# Designing a minibinder for a BLUF domain-containing protein

The target is a BLUF domain-containing protein from Alphaproteobacteria.

Target sequence: MTVHHLVYVSQAAPGMSDATIAEIVEASRAYNAAHGITGVLLFVPGRDGHVGSFMQLLEGESGEVKSLTEMILADPRHHTKVVLTQGQRERRCFPDWSMALKTAAPEEIADHPILANLANKEFMDKVACGPEANTVLPLLMDFWDAEPLD

Starting binder sequence: SKYIFSGNYSKKENLEVILEFNLNQFDLMKKGLKKYLKKYGGKASKEIVEMYEEAIKYREEEIKEVEKLLQ

The predicted pose of the binder on its target:
């Protein structure tokens, strides 16, 4: 069975707070668990008064991912929403996580090159589904500092 | 096109956001690789260096594609 994956970026609405982000993550975990969706969410805070940015990877059944994507793209809590890539994959990259959030500064992104490759389908297919998964996926799991779902 | 745009922004405005995103990621990966190689030298992990190089290549290709779309 193939898995649909999708990566998008967006700009947070002005006034985005840690509390609002926590509410978004809590609701996303509940929704994703109920709909068989897994993924990760990266938030990069804005610098010098600029708004922050989101990047999210979603995985699941194609209809479920597309339906969630439509809801996300209509959500007024972020703007300038762009789907960077999507397609089919033979297995999930993050099968144990309904949604894992990490907030990271730009220098943390520079230290973790896998984050710049999340939208690179050819690379992620090789890493997530190929023989290199045993070496690279643990680095992703350590970055998000999250435990597998029970 | 593989890009799907949403919201009330024009095609050009969305492409400019993607261009800025890719330029930033490209710059961060070049800086990250330089820092990593300076720190580890001959002890650098082949897998980590390859991740940086793949990210740099991918971002460079995306930048060229977006620049064509903006012309």
């Amino acid at each position: 069975m193939t898995v649909h994956h999708l990566v998008y970026v967006s700009q947070a609405a002005p006034g985005m707070s840690d509390a609002t982000i926590a509410e978004i993550v809590e609701a996303s975990r509940a929704y994703n668990a109920a709909h068989g969706i897994t993924g990760v969410l990266l938030f990069v805070p804005g610098r010098d008064g600029h708004v922050g940015s989101f990047m999210q990877l979603l995985e699941g059944e194609s209809g479920e991912v597309k339906s969630l994507t439509e809801m996300i793209l209509a959500d007024p809590r972020h703007h300038t929403k762009v789907v960077l890539t999507q397609g089919q994959r033979e297995r999930r990259c993050f099968p144990d996580w309904s949604m894992a959030l990490k907030t990271a500064a730009p220098e943390e992104i520079a230290d973790h090159p896998i984050l710049a490759n999340l939208a690179n389908k050819e690379f992620m297919d090789k890493v997530a589904c190929g023989p290199e998964a045993n070496t690279v996926l643990p680095l992703l799991m350590d970055f998000w500092d999250a435990e597998p779902l029970d | 096109s593989k890009y799907i745009f949403s919201g009330n922004y024009s095609k050009k405005e969305n492409l400019e956001v993607i261009l800025e995103f890719n330029l930033n990621q490209f710059d961060l990966m070049k800086k990250g690789l330089k820092k990593y190689l300076k720190k580890y030298g001959g002890k650098a992990s082949k897998e980590i260096v390859e991740m940086y190089e793949e990210a740099i290549k991918y971002r460079e290709e995306e930048i060229k594609e977006v620049e064509k779309l903006l012309q």

All structures and outcomes described here are computed, and none comes from an experiment.

## The N-terminal loop and the two helices

Candidate 1 carries I4F, Y52W and Y58I, and is predicted to bind far less strongly than the template, here the starting binder. In the template, I4 pairs backbones with target V83, while Y52 and Y58 hydrogen-bond to the backbones of target A110 and A119. Both tyrosine hydroxyls are removed, but the candidate cannot be placed reliably, leaving the cause open.

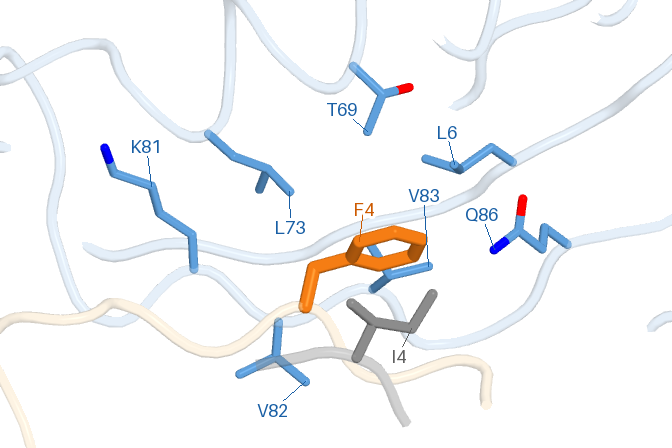
I4F overlaid on the earlier pose near target K81, V82 and V83, with the old side chain gray, the new one orange and target residues blue. These views use one predicted model apiece and draw its polar contacts as dashes; a bond that most other predictions lack is treated as absent in the text.

Candidate 2, with S6Q, N14Q, Q25F and A55E, looks like a large step backward in predicted binding. Binder S6 originally hydrogen-bonds to target L73 and K81, A55 sits against target A116, and N14 and Q25 make only glancing contact. No dependable complex emerges, though crowding at positions 6 and 55 is plausible.

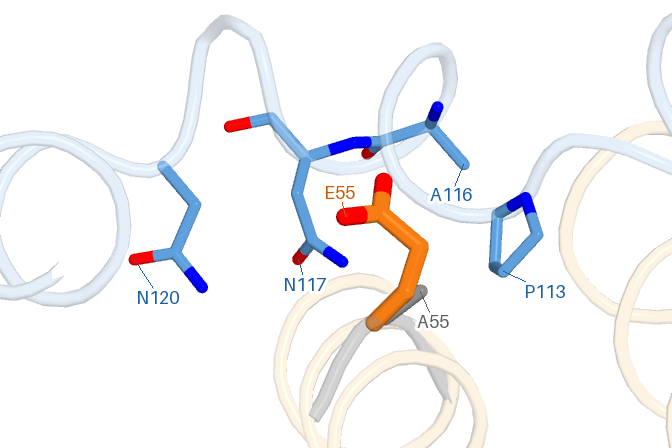
A55E overlaid on the earlier pose, with target P113, A116 and N117.

Once L28R and M51R are introduced in candidate 3, the binder is expected to become much weaker. L28 rests on target P106, I109 and A110, and M51 on target P113, I114, F123 and V136. The new pose is uncertain, but burying charges against such nonpolar surfaces is usually costly.

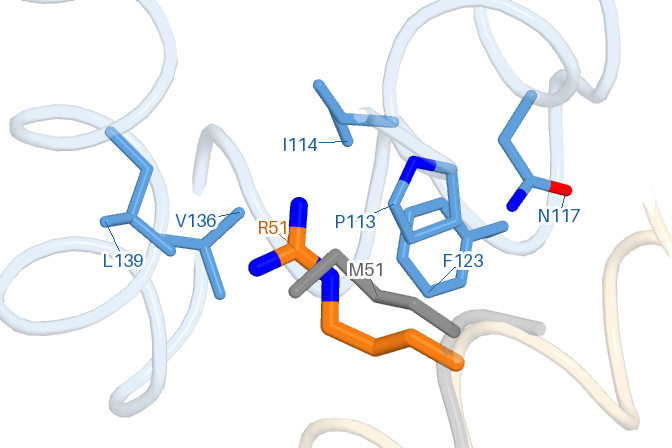
M51R overlaid on the earlier pose, with target P113, F123 and V136.

Candidate 4 examines F5Y, F21Y, M29H and E54F, which greatly diminish predicted binding. F5 normally covers target V82, F21 meets target V9 and M55, and M29 lies across target I109 and P113. All three become more polar, while E54 gives up the group that hydrogen-bonds to target N120. Without a trustworthy pose, these effects cannot be separated.

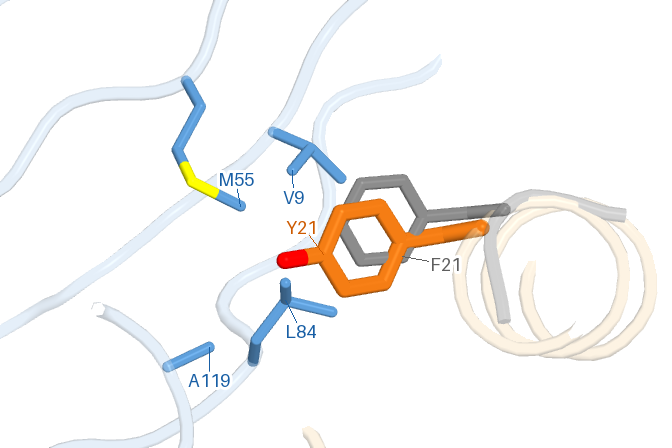
F21Y beside target V9, M55 and L84.

Candidate 5 combines V17P, M51L and Y52G, and its computed binding falls far below the template's. The original residues touch target T80, F123 and P113, respectively. Proline and glycine both tend to destabilize helices, which may explain why no clear binding mode appears.

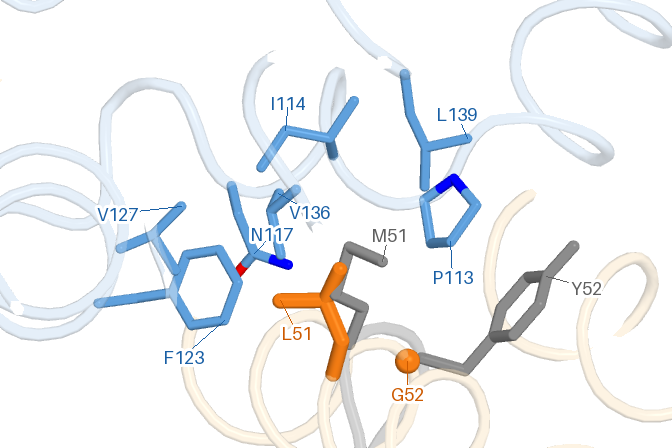
M51L and Y52G overlaid on the earlier pose, with target P113, I114 and F123.

Candidate 6, the Y3A and Y58L mutant, also looks like a major predicted setback. Y3 covers target V82 and L84, and Y58 covers target A119 and N120. Smaller side chains probably replace these broad ring contacts poorly, although the complex is too uncertain to show it.

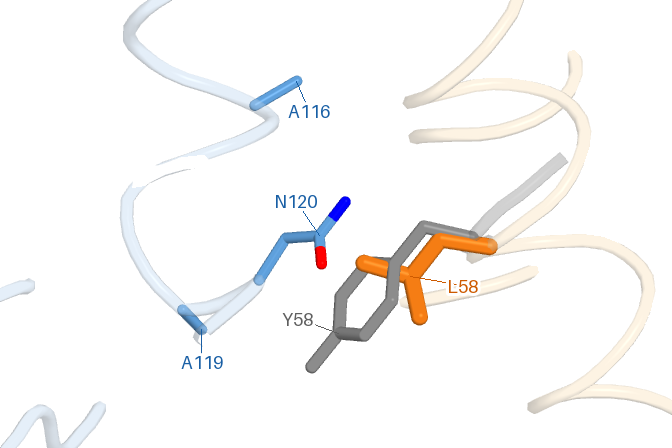
Y58L overlaid on the earlier pose, with target A116, A119 and N120.

With Y9N, N14S and A55M in place, candidate 7 is modelled as a much weaker binder. N9 gains hydrogen bonds to target T80, and S14 remains marginal. The methionine meets target P113 and N117, but alanine's contact with target A116 and its backbone hydrogen bond to N117 disappear. The extra bulk may displace helix 2, outweighing the new bonds.

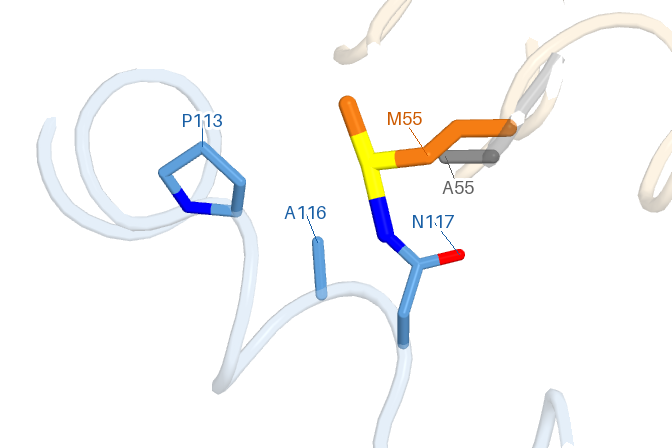
A55M beside target P113, A116 and N117.

## Helix 1 and its neighbors

Candidate 8 tests K2E and Q25F, and predicted binding is enhanced. Position 2 still only grazes target V83 and L84. Whereas Q25 scarcely reaches the target, F25 nestles among its V44, M55, I109, L115 and A116. Filling this hydrophobic pocket is the likeliest source of the gain, although Q25F is not tested alone and does not rescue candidate 2. Both mutations enter the template.

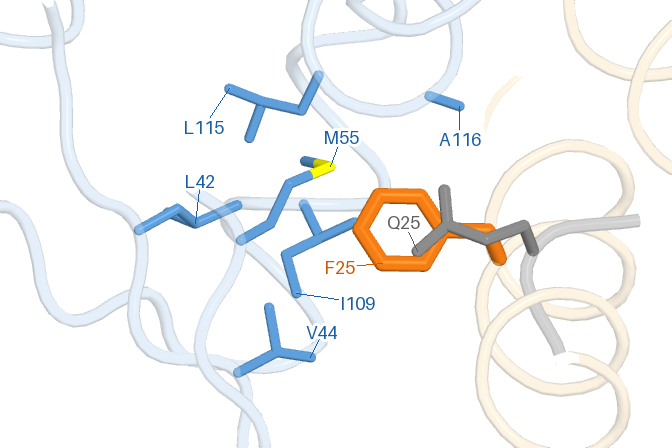
Q25F among target V44, M55, I109, L115 and A116.

Candidate 9 carries S6E, E13Q, N14Q and F25I, and is predicted to bind far more weakly than this new template. The binder shifts, and none of the mutated residues keeps a stable contact. The backbone pairing of S6 with target K81 is lost, as is the pocket contact of F25. Isoleucine may be too short to anchor there, though S6E could also be responsible.

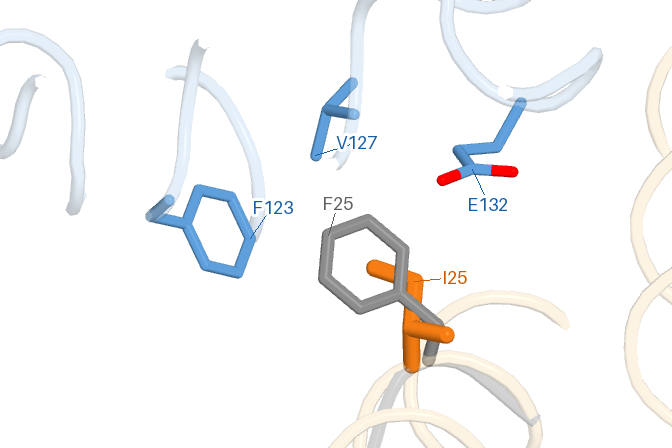
F25I with the old binder overlaid on the new pose, near target F123, V127 and E132.

Candidate 10, with E20Q and A55M, appears considerably worse in predicted binding. Neutral Q20 loses the salt bridge that E20 makes with target R47. The methionine again trades target A116 for P113 and N117, now touching F123 as well, while binder F25 loses contact with target L115. As in candidate 7, bulk at position 55 may disturb the neighboring fit.

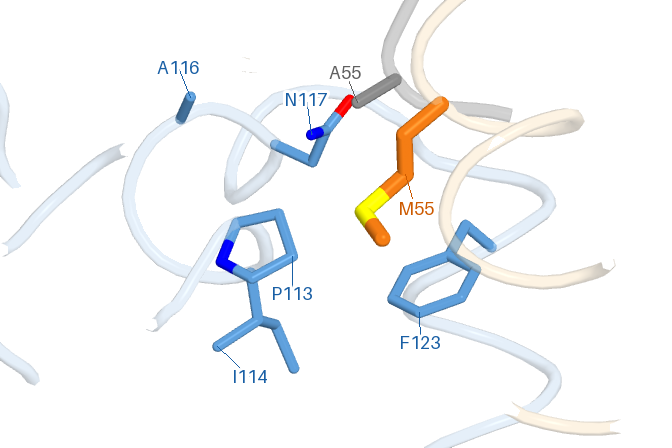
A55M beside target P113, A116, N117 and F123.

## Helix 2 and the loop along the target's strand

Once I4V, M51A, Y58F and R59K are introduced, candidate 11 becomes a tighter binder in the prediction. V4 preserves the pairing with target V83. A51 retains target P113, F123 and the backbone bond to N117, exchanging I114 and V136 for L140. F58 and K59 lose hydrogen bonds to the target backbone but still lie against A119 and A116, respectively. An unfavorable approach between binder E50 and target E132 also disappears. A smaller residue 51 may seat the helix better, though no mutation is isolated. All four join the template.

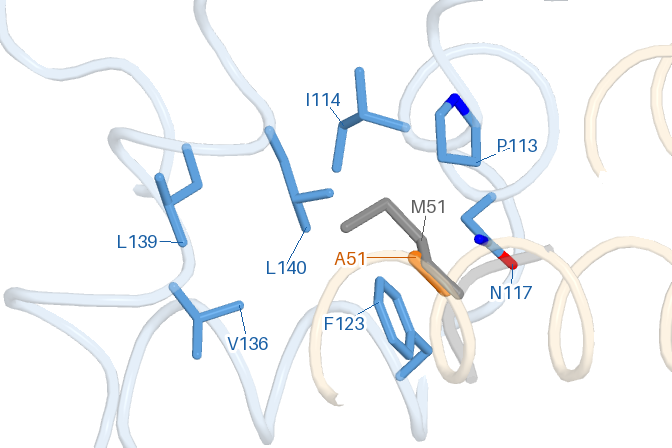
M51A among target P113, N117, F123 and L140.

Candidate 12 examines V4M, F5I and N24D, which sharply reduce computed binding. In the template, V4 and F5 lie along target V83 and V82, and N24 touches target R47. Aspartate might be expected to suit that arginine, but no credible pose results, and the old contacts do not explain the loss.

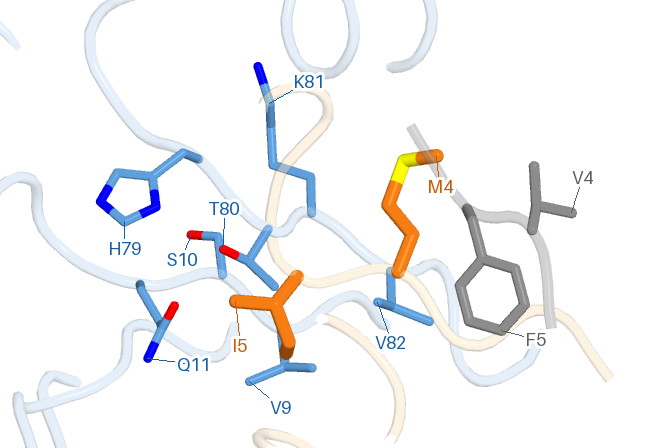
V4M and F5I overlaid on the earlier pose, with target T80, K81 and V82.

For candidate 13, bearing Y3H, F5D, Y9E and A55K, predicted binding is far weaker than the template's. The original aromatic residues cover target L84, V82 and H79. Placement becomes unreliable, perhaps because polar groups replace these rings while a long lysine occupies the close approach to target A116.

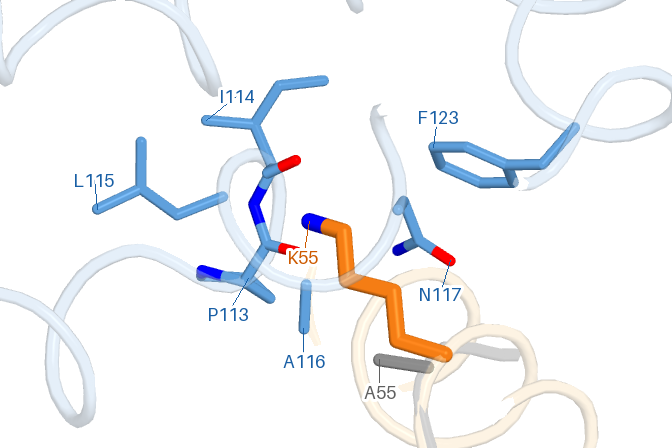
A55K overlaid on the earlier pose, with target P113, A116 and N117.

Candidate 14, with S1Q, S6E and V17E, looks like another steep decline in predicted binding. S1 is peripheral, but S6 pairs with target K81 and V17 rests on target Q11 and T80. The new arrangement is unresolved. Glutamine or glutamate at position 6 has accompanied a large loss each time, suggesting limited room.

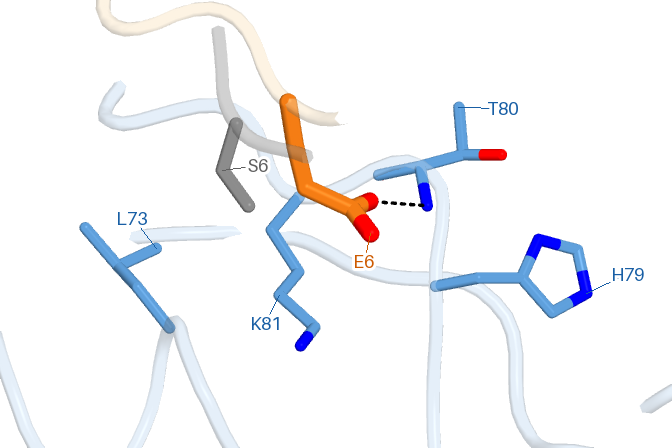
S6E overlaid on the earlier pose, with target L73, H79 and K81.

Once E13Q, D27S, E50S and F58L are made, candidate 15 is expected to bind much more weakly, and its pose is doubtful. E13 and D27 have little or no target contact. E50, however, forms a salt bridge with target K126, and F58 covers target A119 and N120, so removing that charge or that ring is the more plausible cause.

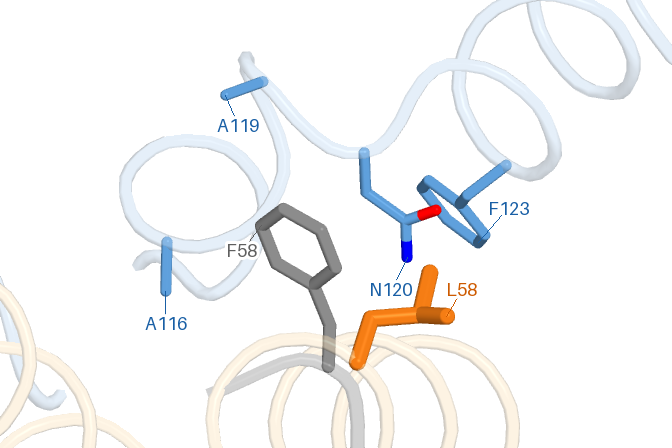
F58L overlaid on the earlier pose, with target A119, N120 and F123.

## The interface margins

Candidate 16 tests E13Q, N14Q and E62Q, which strengthen predicted binding. Q13 still brushes target T80, Q14 keeps T80 but releases V82, and position 62 stays off the target. Elsewhere, binder I48 gains contact with target L139 and binder Y52 with target A110, while some loop contacts fade. The local contacts offer no clear explanation, though removing negative charge may help against an acidic target. All three mutations are carried forward.

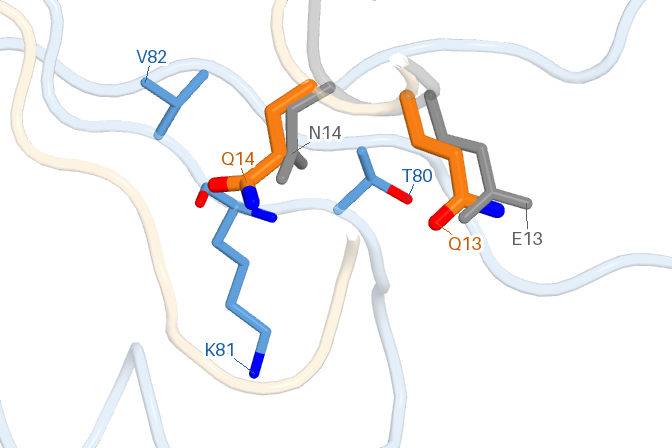
N14Q and E13Q beside target T80, K81 and V82.

Candidate 17 carries Q14D and K35R, and is predicted to bind less strongly than the template. R35 preserves the salt bridge to target D111, and D14 touches target V82 as well as T80. However, binder V4 loses its pairing with target V83, and binder Y3 leaves target L84 to hydrogen-bond with the backbone of K121. The loss may reflect this loosening of the loop.

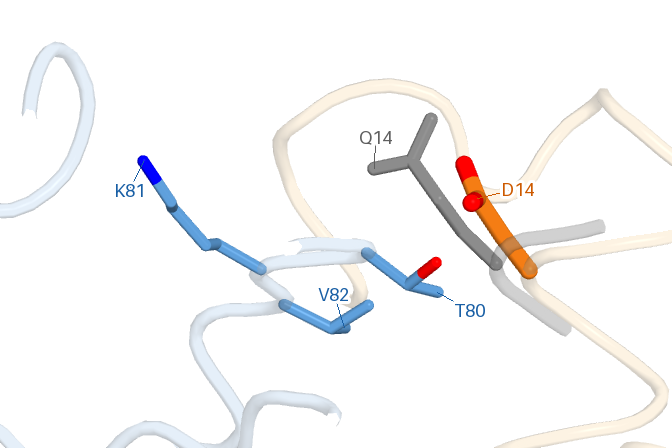
Q14D beside target T80, K81 and V82.

Candidate 18, with Y3F, L23T and A55L, looks like a large step backward in computed binding. Y3 lies on target L84, L23 only skims target R47, and A55 fits closely against target A116. No reliable pose is found, but enlarging residue 55 again seems the likeliest problem.

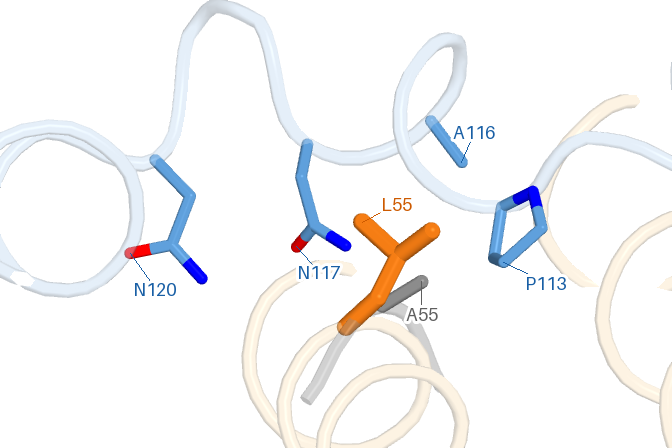
A55L overlaid on the earlier pose, with target P113, A116 and N117.

## What the target asks of a binder

The best design is candidate 16, which combines K2E, I4V, E13Q, N14Q, Q25F, M51A, Y58F, R59K and E62Q. It has a confidently modelled interface and is predicted to bind far better than the starting binder.

Final sequence: SEYVFSGNYSKKQQLEVILEFNLNFFDLMKKGLKKYLKKYGGKASKEIVEAYEEAIKFKEEQIKEVEKLLQ

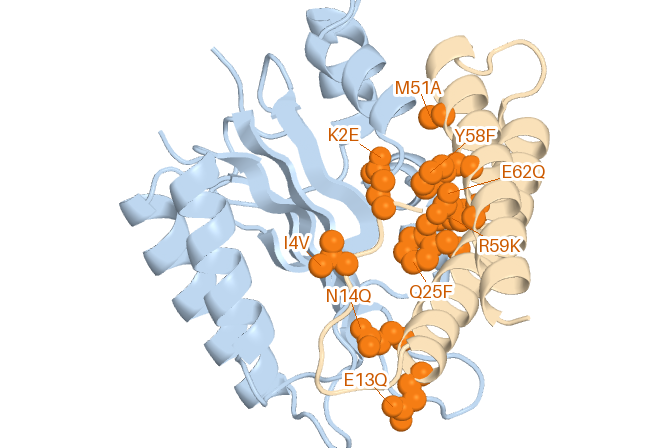
The final complex, with the target pale blue, the binder pale orange and side chains that differ from the start shown as orange spheres.

The predictions favor a hydrophobic center on helix 1. Binder F25 fills the pocket lined by target L42, V44, M55, I109, L115 and A116, flanked by binder F21, L28 and M29. On helix 2, they favor alanine at positions 51 and 55, whose backbones hydrogen-bond to target N117, together with aromatic rings at 52 and 58. The ring at 58 does not need a hydroxyl.

In the binder's loop, the favored arrangement pairs V4 with the backbone of target V83, between aromatic residues 3 and 5, and keeps serine at position 6. Around the rim, binder E2, E20, K35 and E50 form salt bridges with target K121, R47, D111 and K126, respectively.

Because mutations are always tested in groups, the cautions are inferences. The predictions disfavor larger residues at binder positions 6 and 55, aliphatic replacements for the rings at 25 and 58, charges on the hydrophobic face, and proline or glycine within the helices.